Interviewer: The target is a RidA family protein from an unclassified Streptomyces, and the binder is an antibody Fv.

Target sequence: MSGVRRISTGAPWEEAFGYSRAVELPNGLVLVAGCTSVINGEIAAGDPYEQTVNSFNVAFAALEQLGLGRDDVVRTRMYITHARDVDDVGRAHKELFDSVRPAASMIIVSGFVDPSLVVEVEVEAYREASES

Starting design: VH: EVQLVESGGGLIQPGGSLRLSCAASGLTYDNYHDSWVRQAPGKGLEWVSVIRILGSTDYADSVKGRFTISRDNSKNTLYLQMNSLRAEDTAVYYCARKKFSIFSWGQGTLVTVSS VL: DIQMTQSPSSLSASVGDRVTITCQASQDIDRYLNWYQQKPGKAPKLLIYDATTLHTGVPSRFSGSGSGTDFTFTISSLQPEDIATYYCQQTVNGRITFGQGTRLEIK

Structure prediction before any mutation:
Amino acid sequence: MSGVRRISTGAPWEEAFGYSRAVELPNGLVLVAGCTSVINGEIAAGDPYEQTVNSFNVAFAALEQLGLGRDDVVRTRMYITHARDVDDVGRAHKELFDSVRPAASMIIVSGFVDPSLVVEVEVEAYREASES
Amino acid sequence: EVQLVESGGGLIQPGGSLRLSCAASGLTYDNYHDSWVRQAPGKGLEWVSVIRILGSTDYADSVKGRFTISRDNSKNTLYLQMNSLRAEDTAVYYCARKKFSIFSWGQGTLVTVSS
Amino acid sequence: DIQMTQSPSSLSASVGDRVTITCQASQDIDRYLNWYQQKPGKAPKLLIYDATTLHTGVPSRFSGSGSGTDFTFTISSLQPEDIATYYCQQTVNGRITFGQGTRLEIK
Repeated sequence: MSGVRRISTGAPWEEAFGYSRAVELPNGLVLVAGCTSVINGEIAAGDPYEQTVNSFNVAFAALEQLGLGRDDVVRTRMYITHARDVDDVGRAHKELFDSVRPAASMIIVSGFVDPSLVVEVEVEAYREASES
Repeated sequence: EVQLVESGGGLIQPGGSLRLSCAASGLTYDNYHDSWVRQAPGKGLEWVSVIRILGSTDYADSVKGRFTISRDNSKNTLYLQMNSLRAEDTAVYYCARKKFSIFSWGQGTLVTVSS
Repeated sequence: DIQMTQSPSSLSASVGDRVTITCQASQDIDRYLNWYQQKPGKAPKLLIYDATTLHTGVPSRFSGSGSGTDFTFTISSLQPEDIATYYCQQTVNGRITFGQGTRLEIK
């Protein structure tokens, strides 16, 4: 076995496009797939601040299945559809991560699968090595 | 739809203090944007304060430094602590809870500030 | 703060008339605008959210349009029970602000 752990959350796109919500590598690196504002399996198209919070909560739920959390996040990427939303998305990110300070990027993109979505996030986390 | 019930209004002298409560029906562990909005007699709706999903707060300039919003999730209750009350704070105070794009409103509680 | 400029401040119309109320935001708020009806002594009642979406149970004579900074609320055929004050509300960033209201009367 490769020692790679894979997490599924049951989201329809995971099955349809053949991806995992999160993958943990043997060296402790965790990659979380892009998350959008989905609550109870439904798109929750709130404002950009709300979508940012909801999207990161999807990522945190995946990390929790691996026994990790927000404090283990080392990288965030925020994809947004409109430059006018930078401050609202950034404020949500600061409120979530000010105590953690991951390496972060905010990138303007042309759009997402559903036009009501204006934010998608990616998260990378790191499990510190434990004694063997 | 969530039912919201405000309480704690009444008559108070200028410089006094009151604490308003807003009890939400049902048990929930989710946080929301919860807001206070007021309406002076014969006037329009005026936003007062918000407590956001993650607990950050914001205030209208007219109340900043005097009012404090807080939330107790164990009691499913929103609060507004109002200090140094002035005559211009006389209004019906509504609580409002945002879930996605939809606000649920309470029926309001009257605060009258006069000597 | 995002300022909401609502027009007109008052309006008289006859039963069956088409009524239009406008709201202009001081900056781009995309679709994040709600419309409310308020009757005397009552809390505001949500009619339309996200600029165009009719709230559950609201009659189809009510509609909303617009995005960005310019928004329009329409009653296609005014009914006697529509006497109220109407407000627009921007919903961005938790610092919600309201238009000053439009008092609608019959005749």

What is the site like?

Designer: It combines helical stretches, around target P48 to V53 and R84 to L96, with neighboring loops. All structures and outcomes here are model predictions, untested by experiment. H: and L: mark the binder's heavy and light chains, each numbered sequentially rather than by an antibody scheme; unprefixed residues are the target's.

Interviewer: What's the binding outcome of H to Y at position H:33?

Designer: A large predicted improvement, so this mutant becomes the baseline. The starting design has no reliable pose. Now H:Y33, in CDR-H1, hydrogen-bonds to D47 and rests against Y49 and E50. Tyrosine plausibly suits this acidic patch, but without an earlier pose, I can't separate adding it from removing histidine.

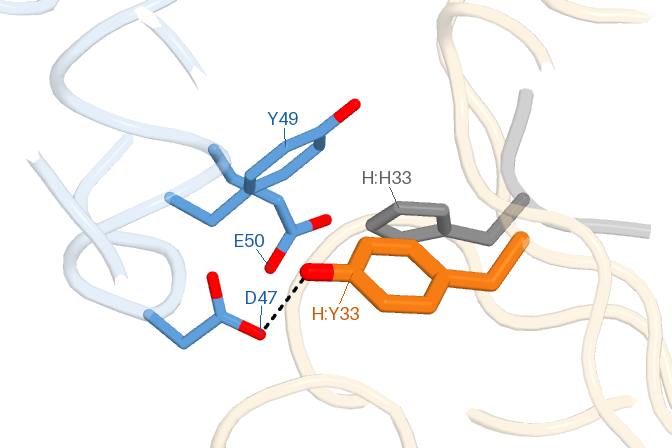
H to Y at position H:33 near target D47, Y49 and E50, with the old side chain gray, the new one orange and target residues blue. These views use one predicted model apiece and draw its polar contacts as dashes; only those that persist from model to model count as bonds in the text.

Interviewer: Is S to N at position H:56 something I'd regret ordering?

Designer: Probably; predicted binding gets much worse. H:S56, in CDR-H2, hydrogen-bonds to E95, whereas the mutant has no dependable pose. The larger amide may not fit where the small hydroxyl does, so serine stays.

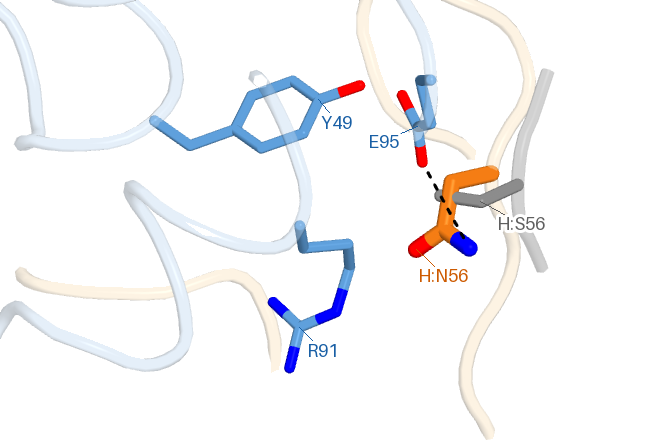
S to N at position H:56, with target Y49, R91 and E95.

Interviewer: Quick sanity check on R to Y at position H:52: gain, loss, or wash?

Designer: A large predicted gain, and the new baseline. Both side chains lie against Y49 and R91, but arginine puts a positive charge beside R91, and tyrosine likely relieves that repulsion. R91 gains a salt bridge with H:D58 and a hydrogen bond with H:S56, while the H:I53 backbone bonds to Y49. Some contacts go, including L:D30's salt bridge with R84.

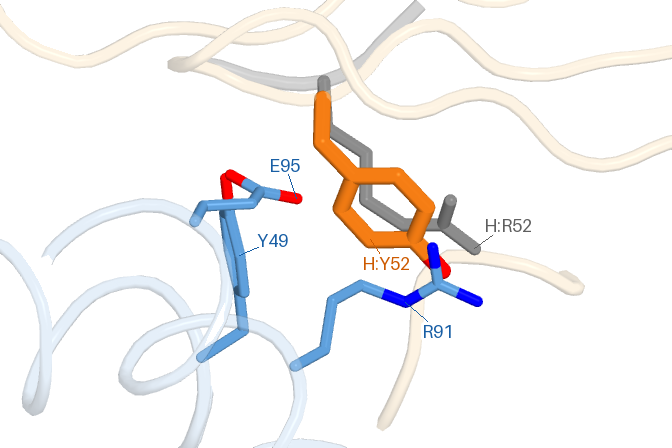
R to Y at position H:52, with target Y49, R91 and E95.

Interviewer: Does Y to G at position H:52 hurt binding?

Designer: Yes, badly, in the prediction. The ring's contacts with Y49 and R91 go, and no convincing pose remains. Glycine is uncharged too, so avoiding repulsion seems insufficient: this spot apparently needs filling.

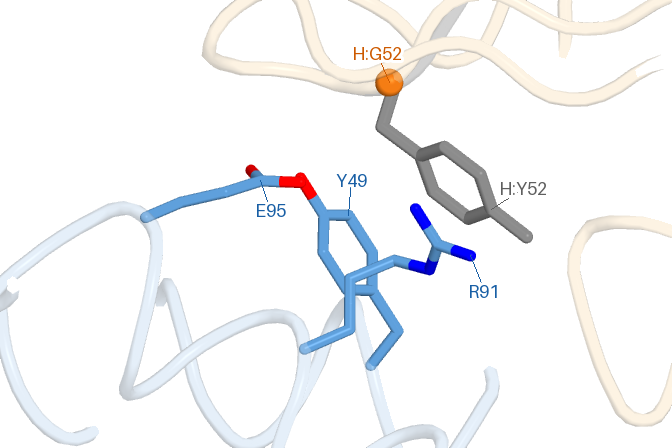
Y to G at position H:52, overlaid on the baseline pose, with target Y49, R91 and E95.

Interviewer: Give me a verdict on I to W at position L:29: tighter, looser, or the same?

Designer: Looser, as modelled, so isoleucine stays. This CDR-L1 residue only grazes R84, while tryptophan presses against it. Meanwhile H:S56 trades its hydrogen bond to R91 for a backbone bond to E95. The extra bulk may shift the binder unfavorably despite adding contact.

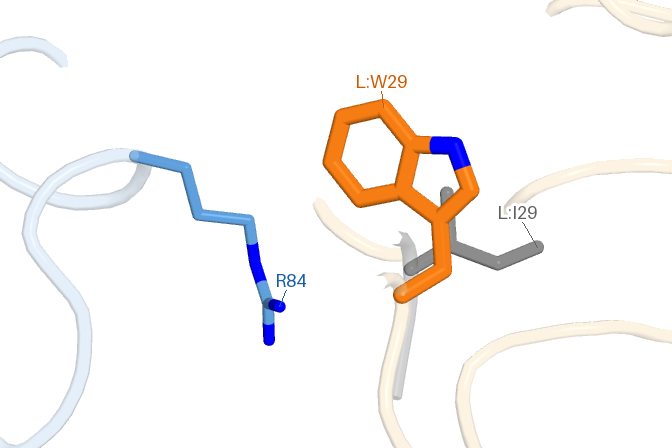
I to W at position L:29, with target R84.

Interviewer: What comes of Y to F at position H:52 together with L to Y at position H:54?

Designer: No meaningful predicted shift, so neither is kept. H:F52 still sits against Y49 and R91, suggesting the hydroxyl is dispensable. H:Y54 retains leucine's contacts with E95 and L96 and reaches V53, but loses the backbone hydrogen bond to Y49. The changes could also be offsetting each other.

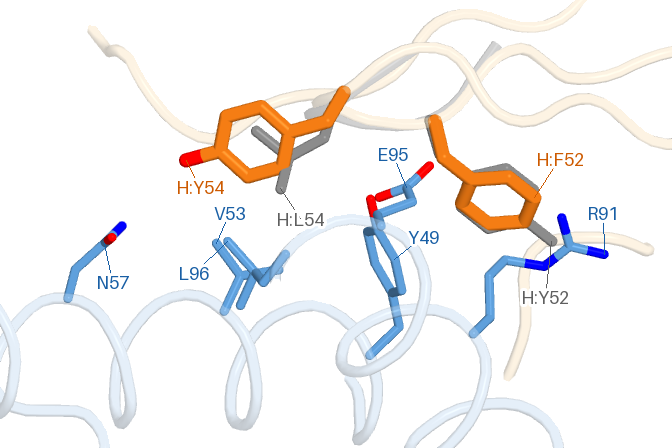
Y to F at position H:52 and L to Y at position H:54, with target Y49, V53, R91, E95 and L96.

Interviewer: Would I regret Y to T at position H:33?

Designer: Not really; computed binding is about unchanged, and the baseline keeps tyrosine. Threonine gives up the bond to D47 and the packing on D47 and E50, and only brushes Y49. H:F100 loses contacts too, while H:L54 gains V53 and the H:S56 backbone bonds to E95. Those may compensate, but tyrosine's contacts look less essential than the earlier gain suggests.

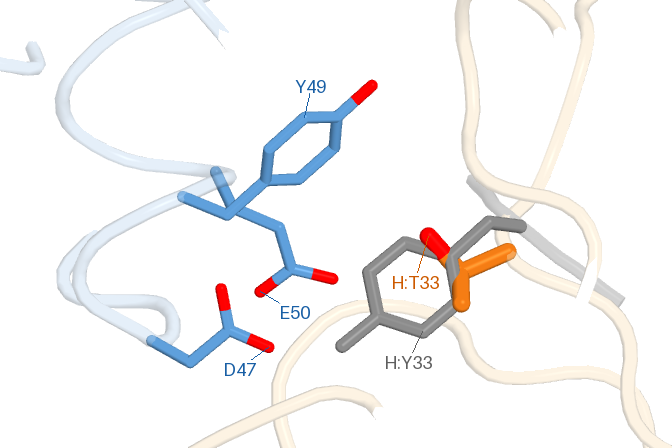
Y to T at position H:33, with target D47, Y49 and E50.

Interviewer: F to Q at position H:100, plus Y to F at position L:32: gain, loss, or wash?

Designer: A predicted gain, and both enter the baseline. In CDR-H3, H:Q100 keeps the contacts with A44 and G46 and the backbone bond to E50, but leaves I39. In CDR-L1, L:F32 gives up tyrosine's hydrogen bond and packing at G46, stays on D47 and P48, and reaches V118. A nonpolar ring plausibly suits proline and valine, but neither change can claim the credit alone.

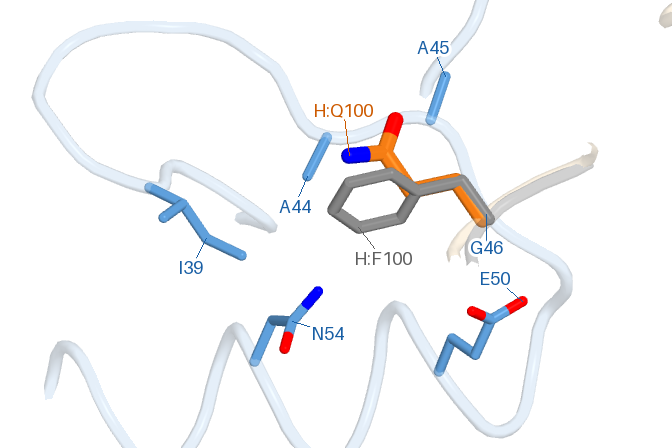
F to Q at position H:100, with target I39, A44, G46 and E50.

Interviewer: Does L to I at position H:54 hurt?

Designer: Yes, predicted binding falls, so leucine remains. Isoleucine preserves the backbone bond to Y49 and the contacts with E95 and L96, but loses V53, even as H:I53 picks up E50. Branching nearer the backbone may keep it from spanning the hydrophobic patch.

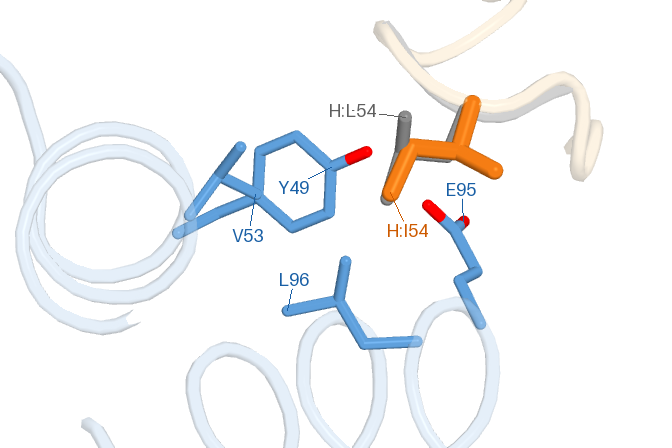
L to I at position H:54, with target Y49, V53, E95 and L96.

Interviewer: Tighter, looser, or the same with F to R at position L:32?

Designer: Looser, by prediction, and it isn't kept. Arginine hydrogen-bonds to the G46 backbone but abandons D47, P48 and V118. L:R31 also lets go of S116, and L:V92 of P48. A polar bond seems a poor exchange for the ring's packing.

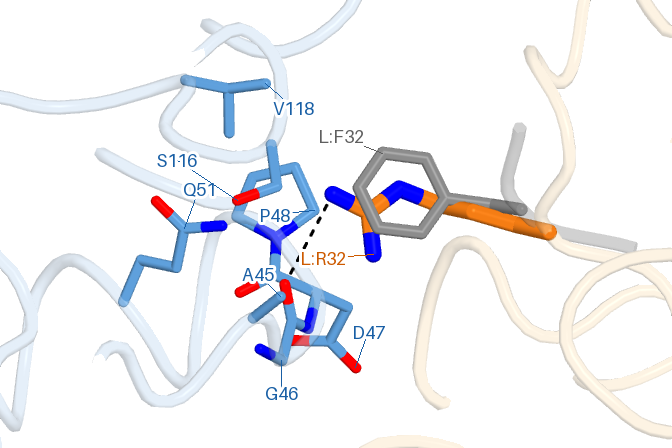
F to R at position L:32, with target G46, D47, P48, S116 and V118.

Interviewer: What's the outcome of F to L at position L:32?

Designer: A large predicted reduction, so phenylalanine stays. Leucine makes no lasting contact where the ring meets D47, P48 and V118. L:R31 loses its bond to S116, and L:V92 leaves P48 and R84, although H:N31 gains a bond to N54. Hydrophobicity alone seems inadequate; the ring's reach and flat shape probably matter.

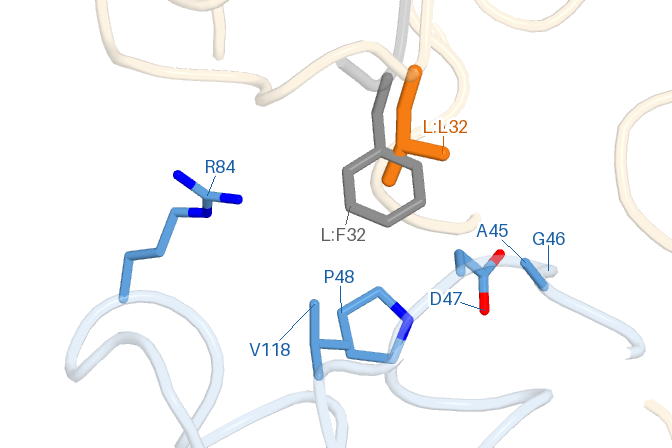
F to L at position L:32, with target D47, P48, R84 and V118.

Interviewer: Would I regret ordering D to N at position H:58 with S to T at position H:101?

Designer: Probably; modelled binding is far worse, and both are dropped. H:D58, in CDR-H2, forms a salt bridge with R91, which neutral asparagine scarcely reaches. At H:101, either residue merely skims A45. The lost charge pair is the likelier cause, though this mutant doesn't isolate it.

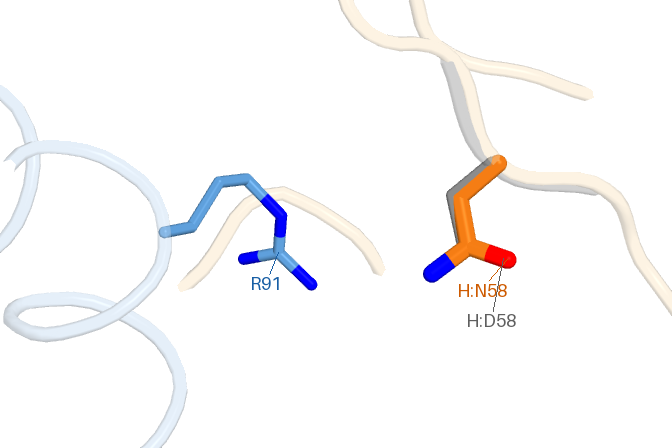
D to N at position H:58, with target R91.

Interviewer: Gain, loss, or wash for T to Y at position H:57?

Designer: A predicted wash, leaving the baseline as it is. Both residues have only marginal contact with R91, so the larger ring apparently finds little to hold. A new bond from the H:L54 backbone to E95 brings no evident benefit.

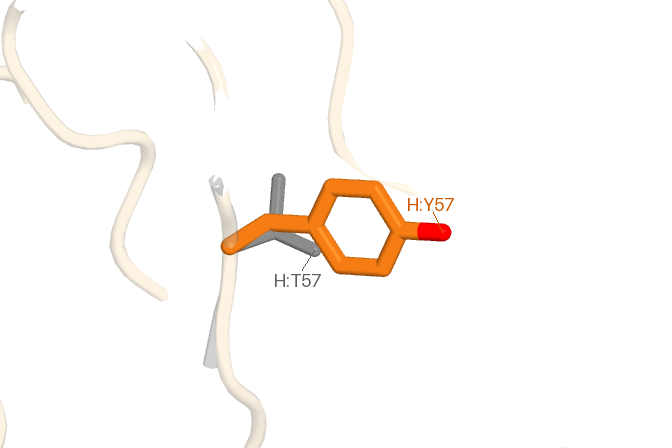
T to Y at position H:57, with no target residue close enough to be drawn.

Interviewer: Does Q to D at position L:27 hurt binding?

Designer: No, predicted binding is essentially unchanged, and glutamine stays. An acid could pair with R84, but both side chains remain at its fringe, and no salt bridge forms. L:F32 adds contact with G46, to little apparent effect.

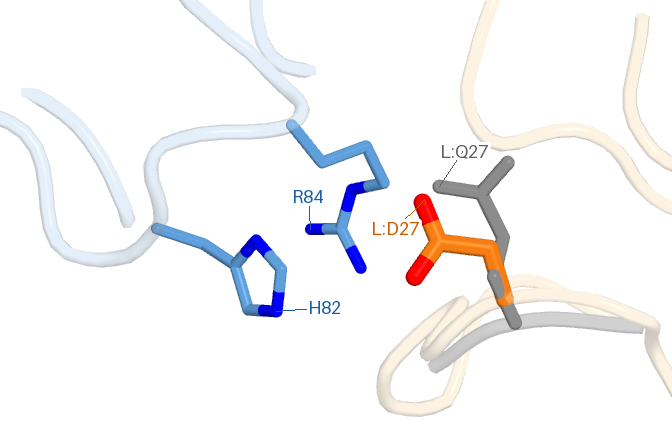
Q to D at position L:27, with target H82 and R84.

Interviewer: Your verdict on R to P at position L:31 with D to Y at position L:50?

Designer: About the same predicted binding, so neither carries forward. Proline forfeits arginine's packing and hydrogen bond at S116. In CDR-L2, tyrosine settles against A45 and bonds to its backbone, where aspartate hardly reaches. The L:D30 backbone also bonds to R84, while H:K98 loses packing on E50. These gains and losses may cancel.

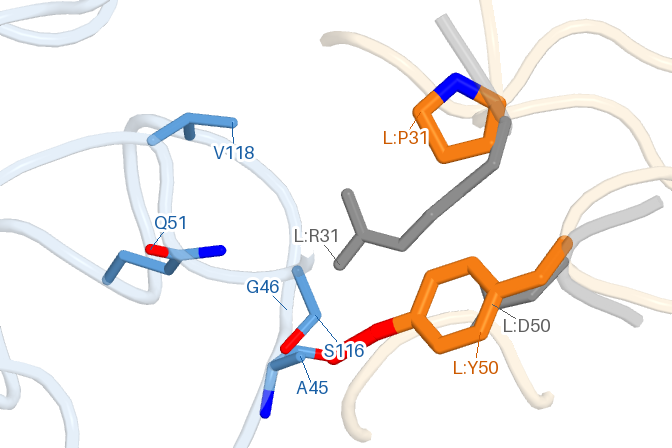
R to P at position L:31 and D to Y at position L:50, with target A45, G46 and S116.

Interviewer: What does Y to W at position H:52 do to binding?

Designer: A predicted reduction, so tyrosine stays. Tryptophan still lies against Y49 and R91, but R91 loses its bonds with H:S56 and H:D58, and H:K98 no longer packs on E50. The wider ring probably crowds the polar network around R91.

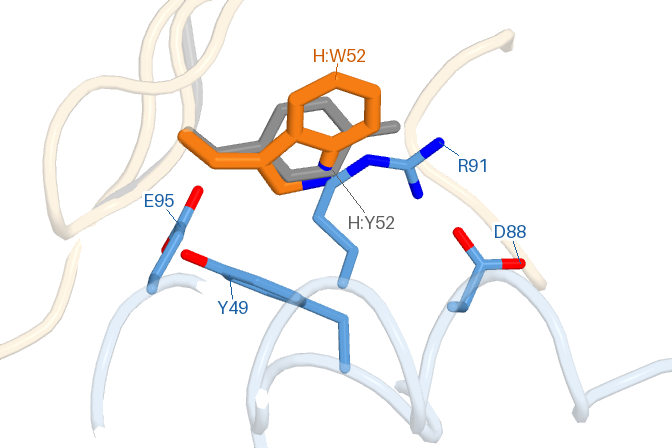
Y to W at position H:52, with target Y49, D88, R91 and E95.

Interviewer: Is Y to K at position H:52 something I'd regret?

Designer: Probably; predicted binding drops sharply. Lysine keeps contact with Y49 but stops packing on R91 and puts a positive charge near it. H:S56 loses its bond to R91 and its packing on E95, and H:I53 its backbone bond to Y49. As with arginine, repulsion is the likely explanation, and tyrosine stays.

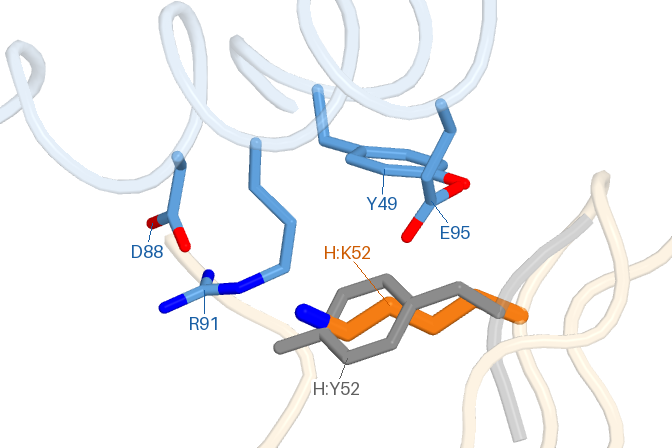
Y to K at position H:52, with target Y49, D88, R91 and E95.

Interviewer: Which design comes out best overall?

Designer: The baseline carrying H:Y33, H:Y52, H:Q100 and L:F32. It has a confident modelled interface and is predicted to bind far better than the start.

Final design: VH: EVQLVESGGGLIQPGGSLRLSCAASGLTYDNYYDSWVRQAPGKGLEWVSVIYILGSTDYADSVKGRFTISRDNSKNTLYLQMNSLRAEDTAVYYCARKKQSIFSWGQGTLVTVSS VL: DIQMTQSPSSLSASVGDRVTITCQASQDIDRFLNWYQQKPGKAPKLLIYDATTLHTGVPSRFSGSGSGTDFTFTISSLQPEDIATYYCQQTVNGRITFGQGTRLEIK

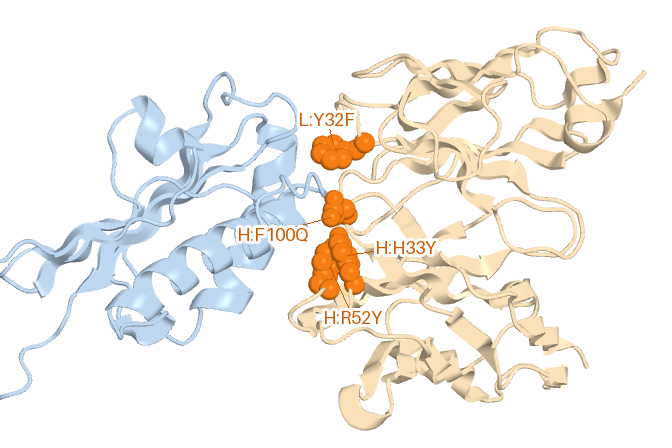
The final complex, with the target pale blue, the binder pale orange and side chains that differ from the start as orange spheres.

Interviewer: So what does this target want from a binder?

Designer: Around Y49 and R91, the predictions favor an uncharged ring of tyrosine's size at H:52, a small serine at H:56 bonding to R91 and E95, and probably an acid at H:58. The backbones of H:I53 and H:L54 bond to Y49, and leucine suits the patch formed by V53, E95 and L96.

At acidic D47 and E50, H:K98 supplies salt bridges beside H:Y33, where threonine also serves. H:Q100 lies along A44 and G46, and is favored as a pair with L:F32, whose ring covers P48 and V118. L:V92 packs on P48 and R84, and L:D28 forms a salt bridge with R84, though those positions and H:98 are never varied.

The predictions argue against positive charge, glycine or tryptophan at H:52, asparagine at H:56, isoleucine at H:54, tryptophan at L:29, and leucine or arginine at L:32. The changes tried at the margins, H:57 and L:27, offer little. Above all, they favor preserving the network around R91 and the aromatic packing on P48.